Researcher: The target is an HPt domain-containing protein from Erysipelotrichales.

Target sequence: MMNVKECYEMFGGNYEEIMRLLMTEARVIKYLLKFRKDTCMQELTKALKEERYEDAFRYAHTLKGVSTNLMMERLVVSSCELTEALRHNETDVEDLYNNVKEDYDLIIEAIRCLEEE

Starting minibinder sequence: MKKKISSRKARRELRKQFRKLLKAYRRIVRRVIKRIIKRYPGSSKKERRKAIRSALRNLGRFLKLIQEDIFEDILANQ

Computed backbone of the complex, before any changes:
């Protein structure tokens, strides 16, 4: 029972700006579903678990780029913080990763609620 | 009277929307840069400019990706 505006409010995004860019809610939904299908978050998680920090950096940087394009402002901030820590060769990043996962999970849950309509 | 005028007009409208989006995109990037400076106070003006350029290139690639969809909507509103 959730519309696109409520989706963006739930995960801390900027609904007004994504509508300026994509013009229709149907198109916003199209790119939210593409985001849900993307494996970047899963690859980031796997890379950190396997201590592949160069790969983790690239996945975090990709997640930052995609979230910026979709105006997912909470995830932009958390993924940027993780990206910068990895860029500076920090490896004790569990709290930063948990912030990314929290913001990501809000988006995935919002998309599930949107699709149930 | 033909769609040639609509195509040129549609590109003009797309550039106008992109300019408006640049303001919002810059606001997001500035928030990100403030967080980076707070965590890494040694970051330079050069690093901040590089982050802004990277973000603008990323937006440009995204806009190219979606421009066919947006172009069609602008034409339909003629």
């Amino acid at each position: 029972m959730m519309n696109v505006k409520e989706c963006y409010e739930m995960f801390g995004g900027n609904y007004e700006e994504i509508m300026r860019l994509l013009m229709t809610e149907a198109r916003v939904i199209k790119y939210l579903l593409k985001f849900r299908k993307d494996t970047c978050m899963q690859e980031l998680t796997k890379a950190l678990k396997e201590e592949r920090y160069e790969d983790a950096f690239r996945y975090a940087h990709t997640l930052k780029g995609v979230s910026t394009n979709l105006m997912m402002e909470r995830l932009v901030v958390s993924s940027c913080e993780l990206t910068e820590a990895l860029r500076h060769n920090e490896t004790d990043v569990e709290d930063l990763y948990n912030n990314v996962k929290e913001d990501y999970d809000l988006i995935i849950e919002a998309i599930r609620c949107l699709e149930e309509e | 009277m033909k769609k040639k005028i609509s195509s040129r007009k549609a590109r003009r409208e797309l550039r106008k929307q992109f300019r408006k989006l640049l303001k919002a995109y810059r606001r997001i990037v500035r928030r990100v840069i403030k967080r980076i400076i707070k965590r890494y106070p040694g970051s330079s003006k050069k690093e901040r400019r590089k982050a802004i350029r990277s973000a603008l290139r990323n937006l440009g690639r995204f806009l190219k990706l979606i421009q066919e969809d947006i172009f069609e909507d602008i034409l339909a509103n003629q």

Modeller: Every structure and every effect on binding described here is computed rather than measured.

Researcher: What is your best estimate: does R39F in the binder strengthen, weaken or preserve binding?

Modeller: Strengthens it greatly, by this estimate. Binder Arg39, on the first helix, forms a salt bridge with target Glu90, whereas Phe39 finds no lasting partner. The binder shifts: its Ala24 moves from target Glu17 to Arg20 and Leu21, its Tyr25 leaves target Thr68 and Asn69, and its Arg27 approaches the similarly charged target Arg20. The gain may come from this repositioning. The candidate becomes the incumbent, on which further substitutions build.

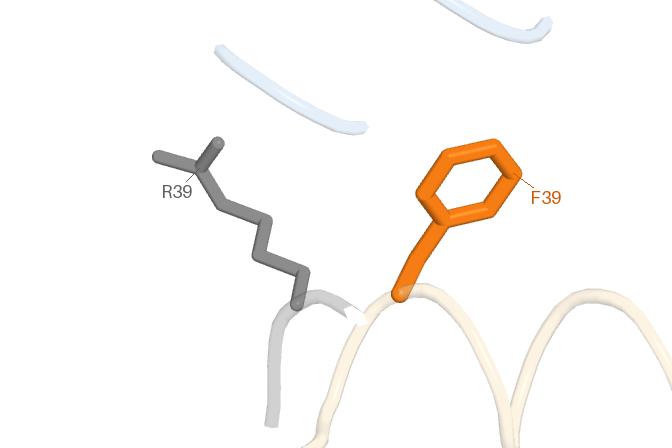
R39F, with the old binder overlaid on the new pose, the old side chain gray and the new one orange; target residues, otherwise blue, are too distant to appear. Dashes in these pictures mark polar contacts in a single prediction; the description keeps to bonds found in a majority of the models.

Researcher: True or false: Q17A+N58D+D73S strengthens binding.

Modeller: False; predicted binding gets much weaker. On the binder's second helix, Asp58 keeps a backbone hydrogen bond with target Asn69 but loses the one Asn58 makes to the backbone of target Gly65. Binder Ser73 gives up the salt bridge to target Arg27, and binder Ala17 hardly reaches target Met23. Any of these losses could matter.

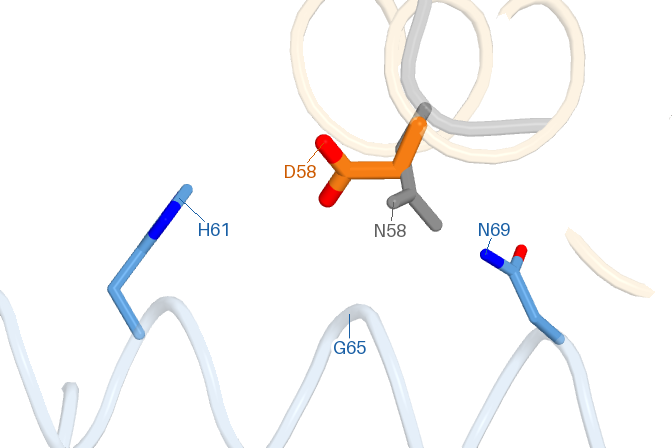
N58D beside target His61, Gly65 and Asn69.

Researcher: Does F62L favour binding or disfavour it?

Modeller: Strongly disfavours it, in the prediction. Binder Phe62, on the second helix, nestles among target Leu21, Leu22, Tyr31, Asn69 and Leu70. Leucine reaches only Tyr31 and Asn69, and binder Asn58 also loses its hydrogen bonds to the target. I infer that being hydrophobic is not enough here: the pocket seems to need the ring's size and shape.

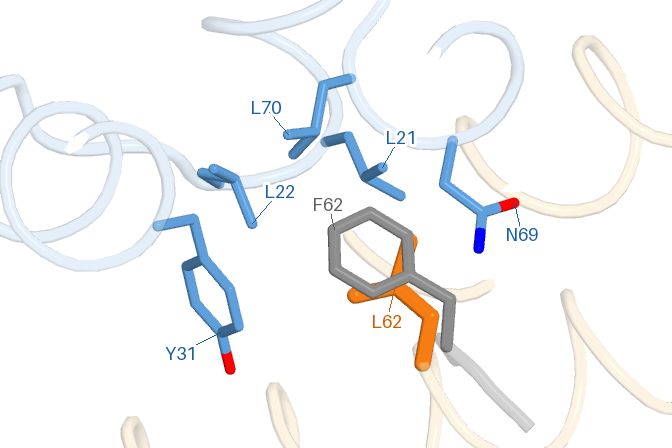
F62L among target Leu21, Leu22, Tyr31, Asn69 and Leu70.

Researcher: Would you expect S43N to strengthen, weaken or preserve binding?

Modeller: Preserve it, by this estimate. Position 43 lies in the loop between the binder's helices, and neither serine nor asparagine holds a consistent contact with the target in this candidate. The incumbent still carries only R39F.

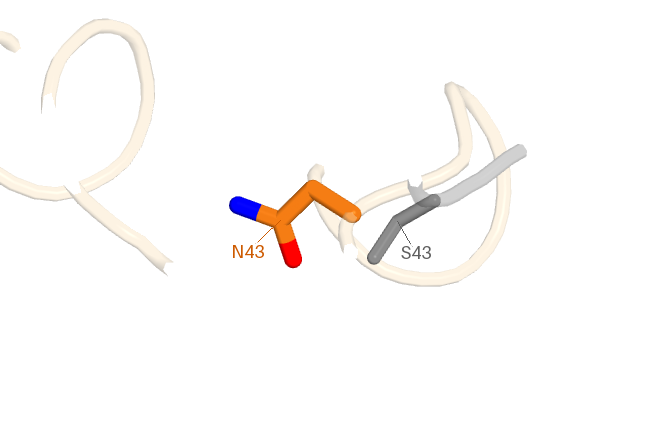
S43N, with no target residue near enough to show.

Researcher: True or false: L21Y+I28L+R31L improves binding.

Modeller: False; modelled binding is far weaker. All three sit on the binder's first helix. Tyr21 keeps the contacts with target Leu21 and Met23, while Leu28 retains target Met71 but loses target Leu21. Replacing binder Arg31 trades salt bridges with target Glu17 and Glu73 for contact with Met71. Losing that charge pairing is a plausible cost, though the substitutions cannot be separated.

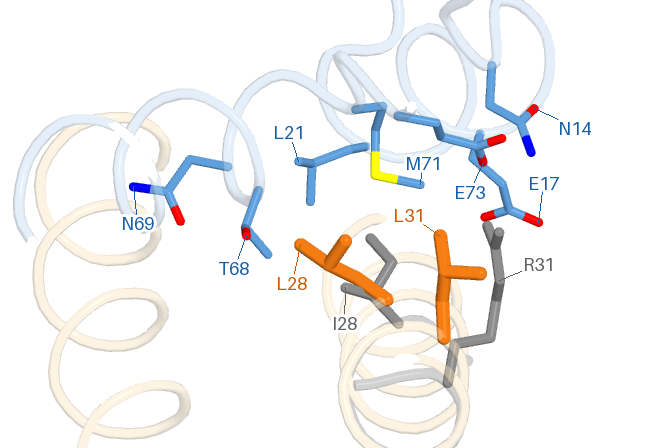
I28L+R31L near target Glu17, Leu21, Met71 and Glu73.

Researcher: Is binding favoured or disfavoured by L21F+L65N+I70M?

Modeller: Heavily disfavoured, as computed. Binder Phe21 keeps target Leu21 but loses Met23, which binder Met70 now rests against. Binder position 65 only grazes target Tyr31 either way. Elsewhere, binder Phe62 loses target Leu22, binder Ile66 exchanges target Leu21 for Tyr31, and binder Phe39 gains target Cys80. The new contacts apparently fail to offset a poorer fit against the target's two leucines.

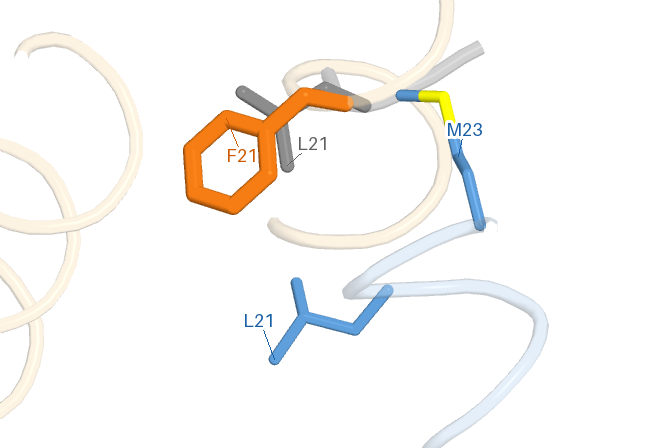
L21F beside target Leu21 and Met23.

Researcher: What is your estimate for Y25V+F62N+I66Q: stronger, weaker or preserved binding?

Modeller: Much weaker, by this estimate. In the incumbent, binder Phe62 fills its pocket, Ile66 lies against target Leu21 and Leu22, and binder Tyr25 only brushes target Leu21. The candidate cannot be placed reliably, so its contacts are unknown. Polar amides probably suit this hydrophobic patch poorly, since burying them costs hydrogen bonds to water.

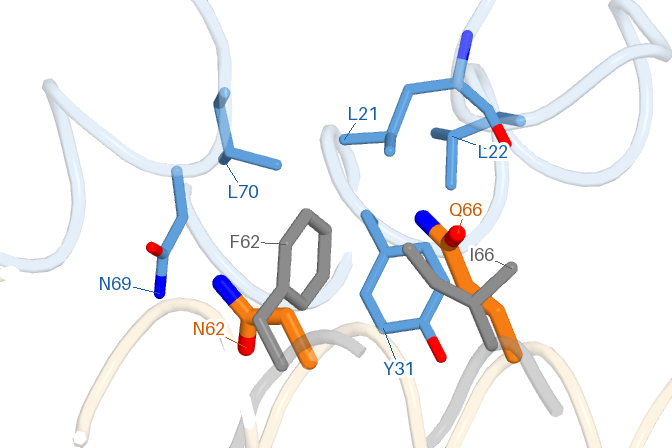
F62N+I66Q overlaid on the earlier design's pose, with target Leu21, Leu22, Tyr31, Asn69 and Leu70.

Researcher: True or false: Q17I+L21M+L59Q strengthens binding.

Modeller: False; binding is predicted to weaken. Binder Ile17 meets target Met23 as glutamine does, and binder position 59 stays at the fringe of target Thr68 and Asn69. Binder Met21, however, only skims target Leu21 and Met23, where leucine sits snugly. Binder Ala24 and Asp69 also lose packing against target Leu21 and Tyr31, respectively. That looser fit may explain the decline.

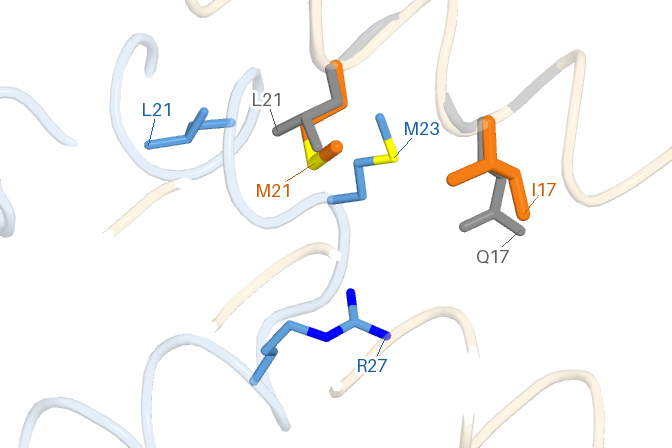
L21M+Q17I with target Leu21, Met23 and Arg27.

Researcher: Does E47T favour binding or disfavour it?

Modeller: Neither, the prediction suggests. At position 47, on the binder's second helix, neither glutamate nor threonine engages the target steadily. Binder Phe39 picks up contacts with target Cys80 and Glu81 to no evident benefit, and the substitution is not kept.

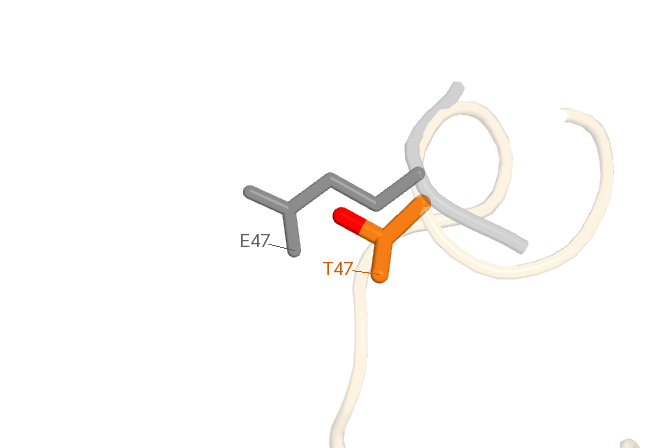
E47T, with no target residue within drawing range.

Researcher: Do you estimate that Y40H strengthens, weakens or preserves binding?

Modeller: Preserves it, as modelled. Tyr40, in the binder's loop, lies against target Cys80 and Glu84 and hydrogen bonds to the latter. Histidine keeps only the packing with Glu84, while binder Leu65 and Asp69 gain contacts with target Tyr31 and Arg27, respectively. Either these compensate or the tyrosine contributes little. The incumbent stands.

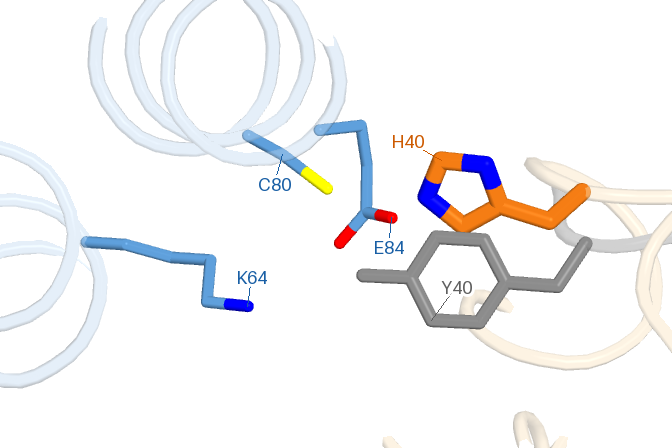
Y40H near target Lys64, Cys80 and Glu84.

Researcher: True or false: Y25H+S43N+A51E strengthens binding.

Modeller: True, predicted binding improves. Binder Ala51, on the second helix, has no stable partner, but Glu51 forms salt bridges with target Lys64 and Arg87 and both touches and hydrogen bonds to His61. Binder Asn43 now hydrogen bonds to target Glu84, and binder Leu65 settles against target Tyr31. Binder His25, like tyrosine, scarcely meets target Leu21. An acid facing a basic patch is the likeliest explanation, especially as S43N alone is neutral, but A51E is not isolated. All three join R39F in the incumbent.

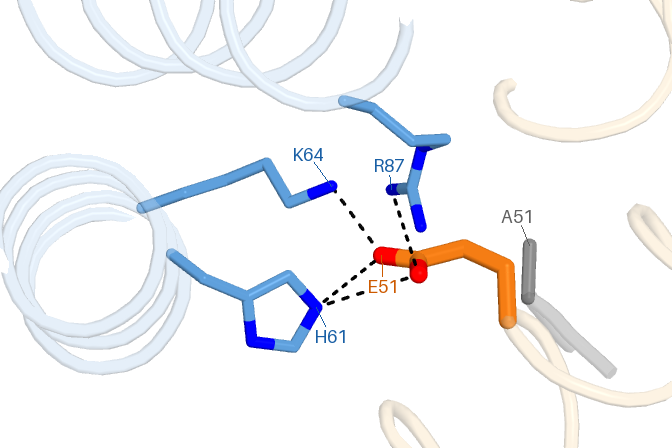
A51E with target His61, Lys64 and Arg87.

Researcher: On this incumbent, does E47T favour binding or disfavour it?

Modeller: Neither, it seems from the prediction. Binder Thr47 now leans on target Arg87, whereas Glu47 has no regular contact, and binder Glu51 adds packing against the same arginine. Extra contact with that already paired residue appears to add little, so Glu47 stays.

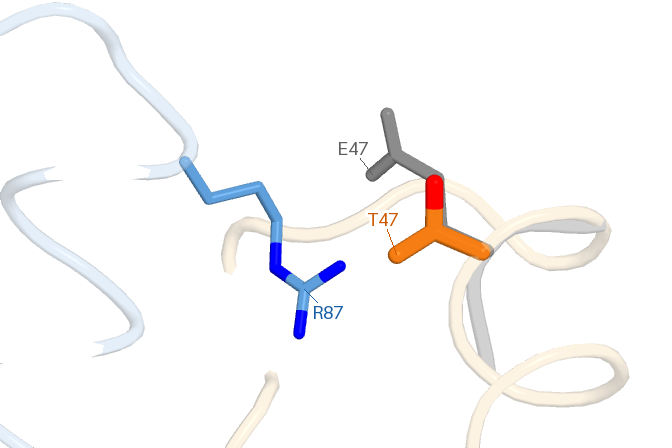
E47T beside target Arg87.

Researcher: Would K46R strengthen, weaken or preserve binding, by your best estimate?

Modeller: It is expected to preserve it. Lysine and arginine both carry a positive charge, and at this spot on the binder's second helix neither holds on to the target. The incumbent is unchanged.

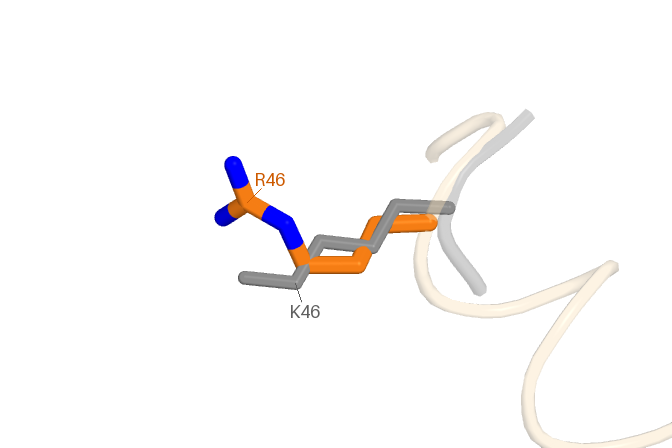
K46R, with no target residue close enough to draw.

Researcher: True or false: I28A+Y40T+K46R improves binding.

Modeller: False; computed binding is essentially unchanged. Binder Ala28 loses isoleucine's packing against target Leu21 and Met71, only grazing the latter. Binder Thr40 gives up hydrogen bonds to target Lys64 and Glu84 and packing with Cys80 and Glu84, while binder Arg46 stays unengaged. Binder Arg35 also loses its salt bridge to target Glu73. New contacts, binder Arg27 with target Glu17 and binder Phe39 with target Val77, may compensate, but the contacts do not fully explain this tolerance. None of the three is kept.

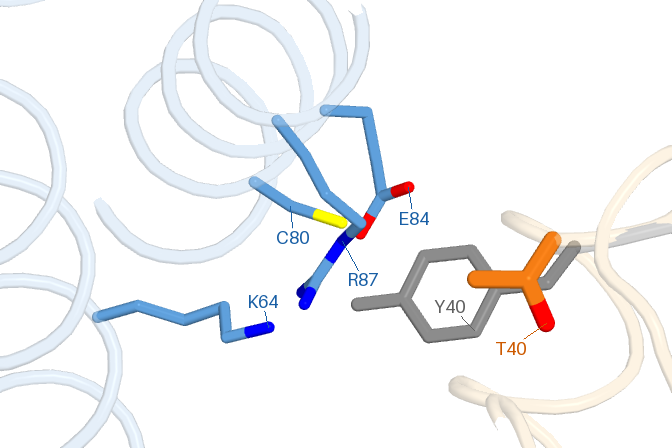
Y40T with target Lys64, Cys80, Glu84 and Arg87.

Researcher: Does I33V+Y40T+R57Q favour binding or disfavour it?

Modeller: Neither, as predicted. Binder positions 33 and 57, one on each helix, have no persistent target contact before or after. Binder Thr40 rests against target Glu84 without the tyrosine's hydrogen bonds or its contact with target Cys80. This again suggests that the tyrosine is dispensable, though the incumbent retains it.

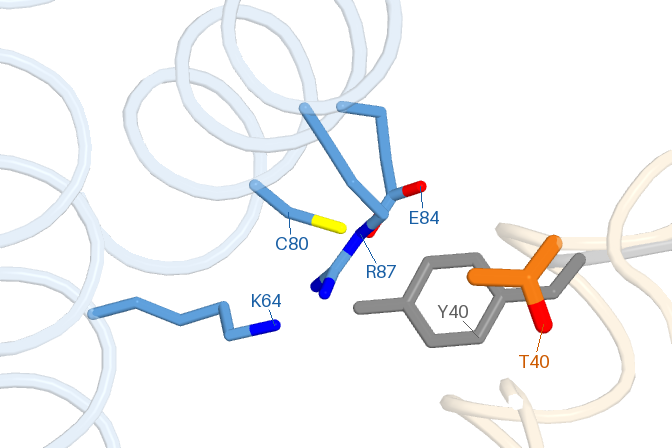
Y40T alongside target Lys64, Cys80, Glu84 and Arg87.

Researcher: What do you expect from L21R+F62K+D69Y: stronger, weaker or preserved binding?

Modeller: Far weaker, by this estimate. In the incumbent, binder Leu21 meets target Leu21, binder Phe62 occupies the pocket, and binder Asp69 forms a salt bridge with target Lys30 and a hydrogen bond with Tyr31. No dependable arrangement emerges for the candidate. Placing two positive charges against a hydrophobic surface while removing a charge pair is probably costly, but each substitution's share is unknown.

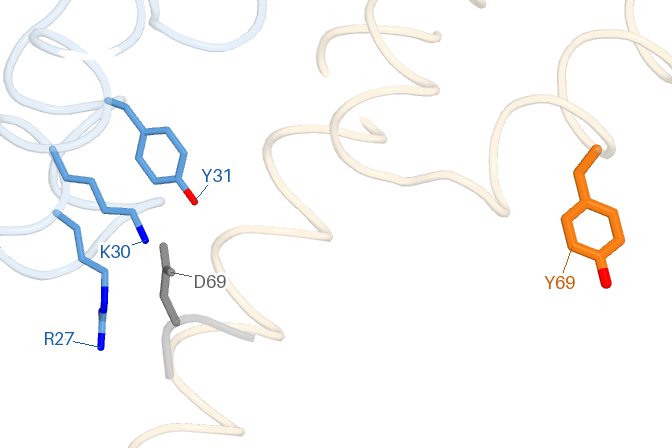
D69Y overlaid on the earlier design's pose, with target Arg27, Lys30 and Tyr31.

Researcher: Which design comes out best overall?

Modeller: The one carrying Y25H+R39F+S43N+A51E. It is predicted to bind far better than the starting design, and its interface is modelled with confidence.

Final sequence: MKKKISSRKARRELRKQFRKLLKAHRRIVRRVIKRIIKFYPGNSKKERRKEIRSALRNLGRFLKLIQEDIFEDILANQ

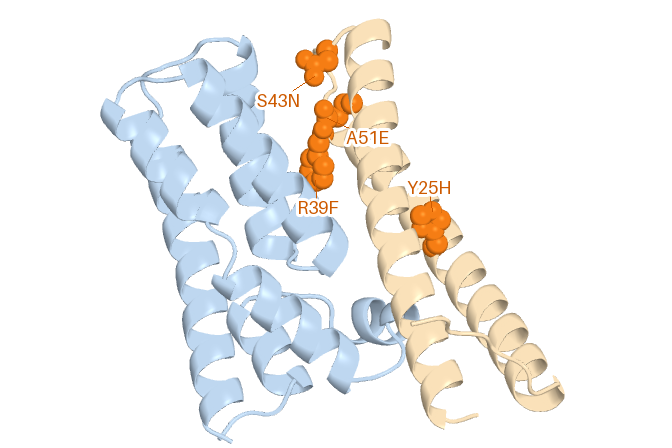
The whole final complex, with the target pale blue, the binder pale orange and side chains that differ from the start as orange spheres.

Researcher: What does this target want from a binder?

Modeller: The predictions favour a close hydrophobic fit around target Leu21, Leu22, Tyr31 and Leu70. Binder Phe62 has the clearest support, since even leucine there is much worse. Binder Leu21 and Ile66 also look worth keeping: every candidate replacing either fares worse, though always with other substitutions present.

Around that core, they favour complementary polar groups: binder Glu51 facing target His61, Lys64 and Arg87, binder Asp69 and Asp73 facing target Lys30 and Arg27, binder Arg31 facing target Glu17, and binder Asn58 hydrogen bonding to target Gly65 and Asn69. That evidence comes from combined substitutions. At binder position 39, phenylalanine is strongly preferred to arginine, apparently through how the whole binder sits.

Binder positions 33, 40, 46, 47 and 57 tolerate the substitutions tried, and position 28 accepts alanine. The predictions argue against shrinking Phe62, putting polar or charged side chains on the hydrophobic patch, and stripping away the salt bridges that flank it.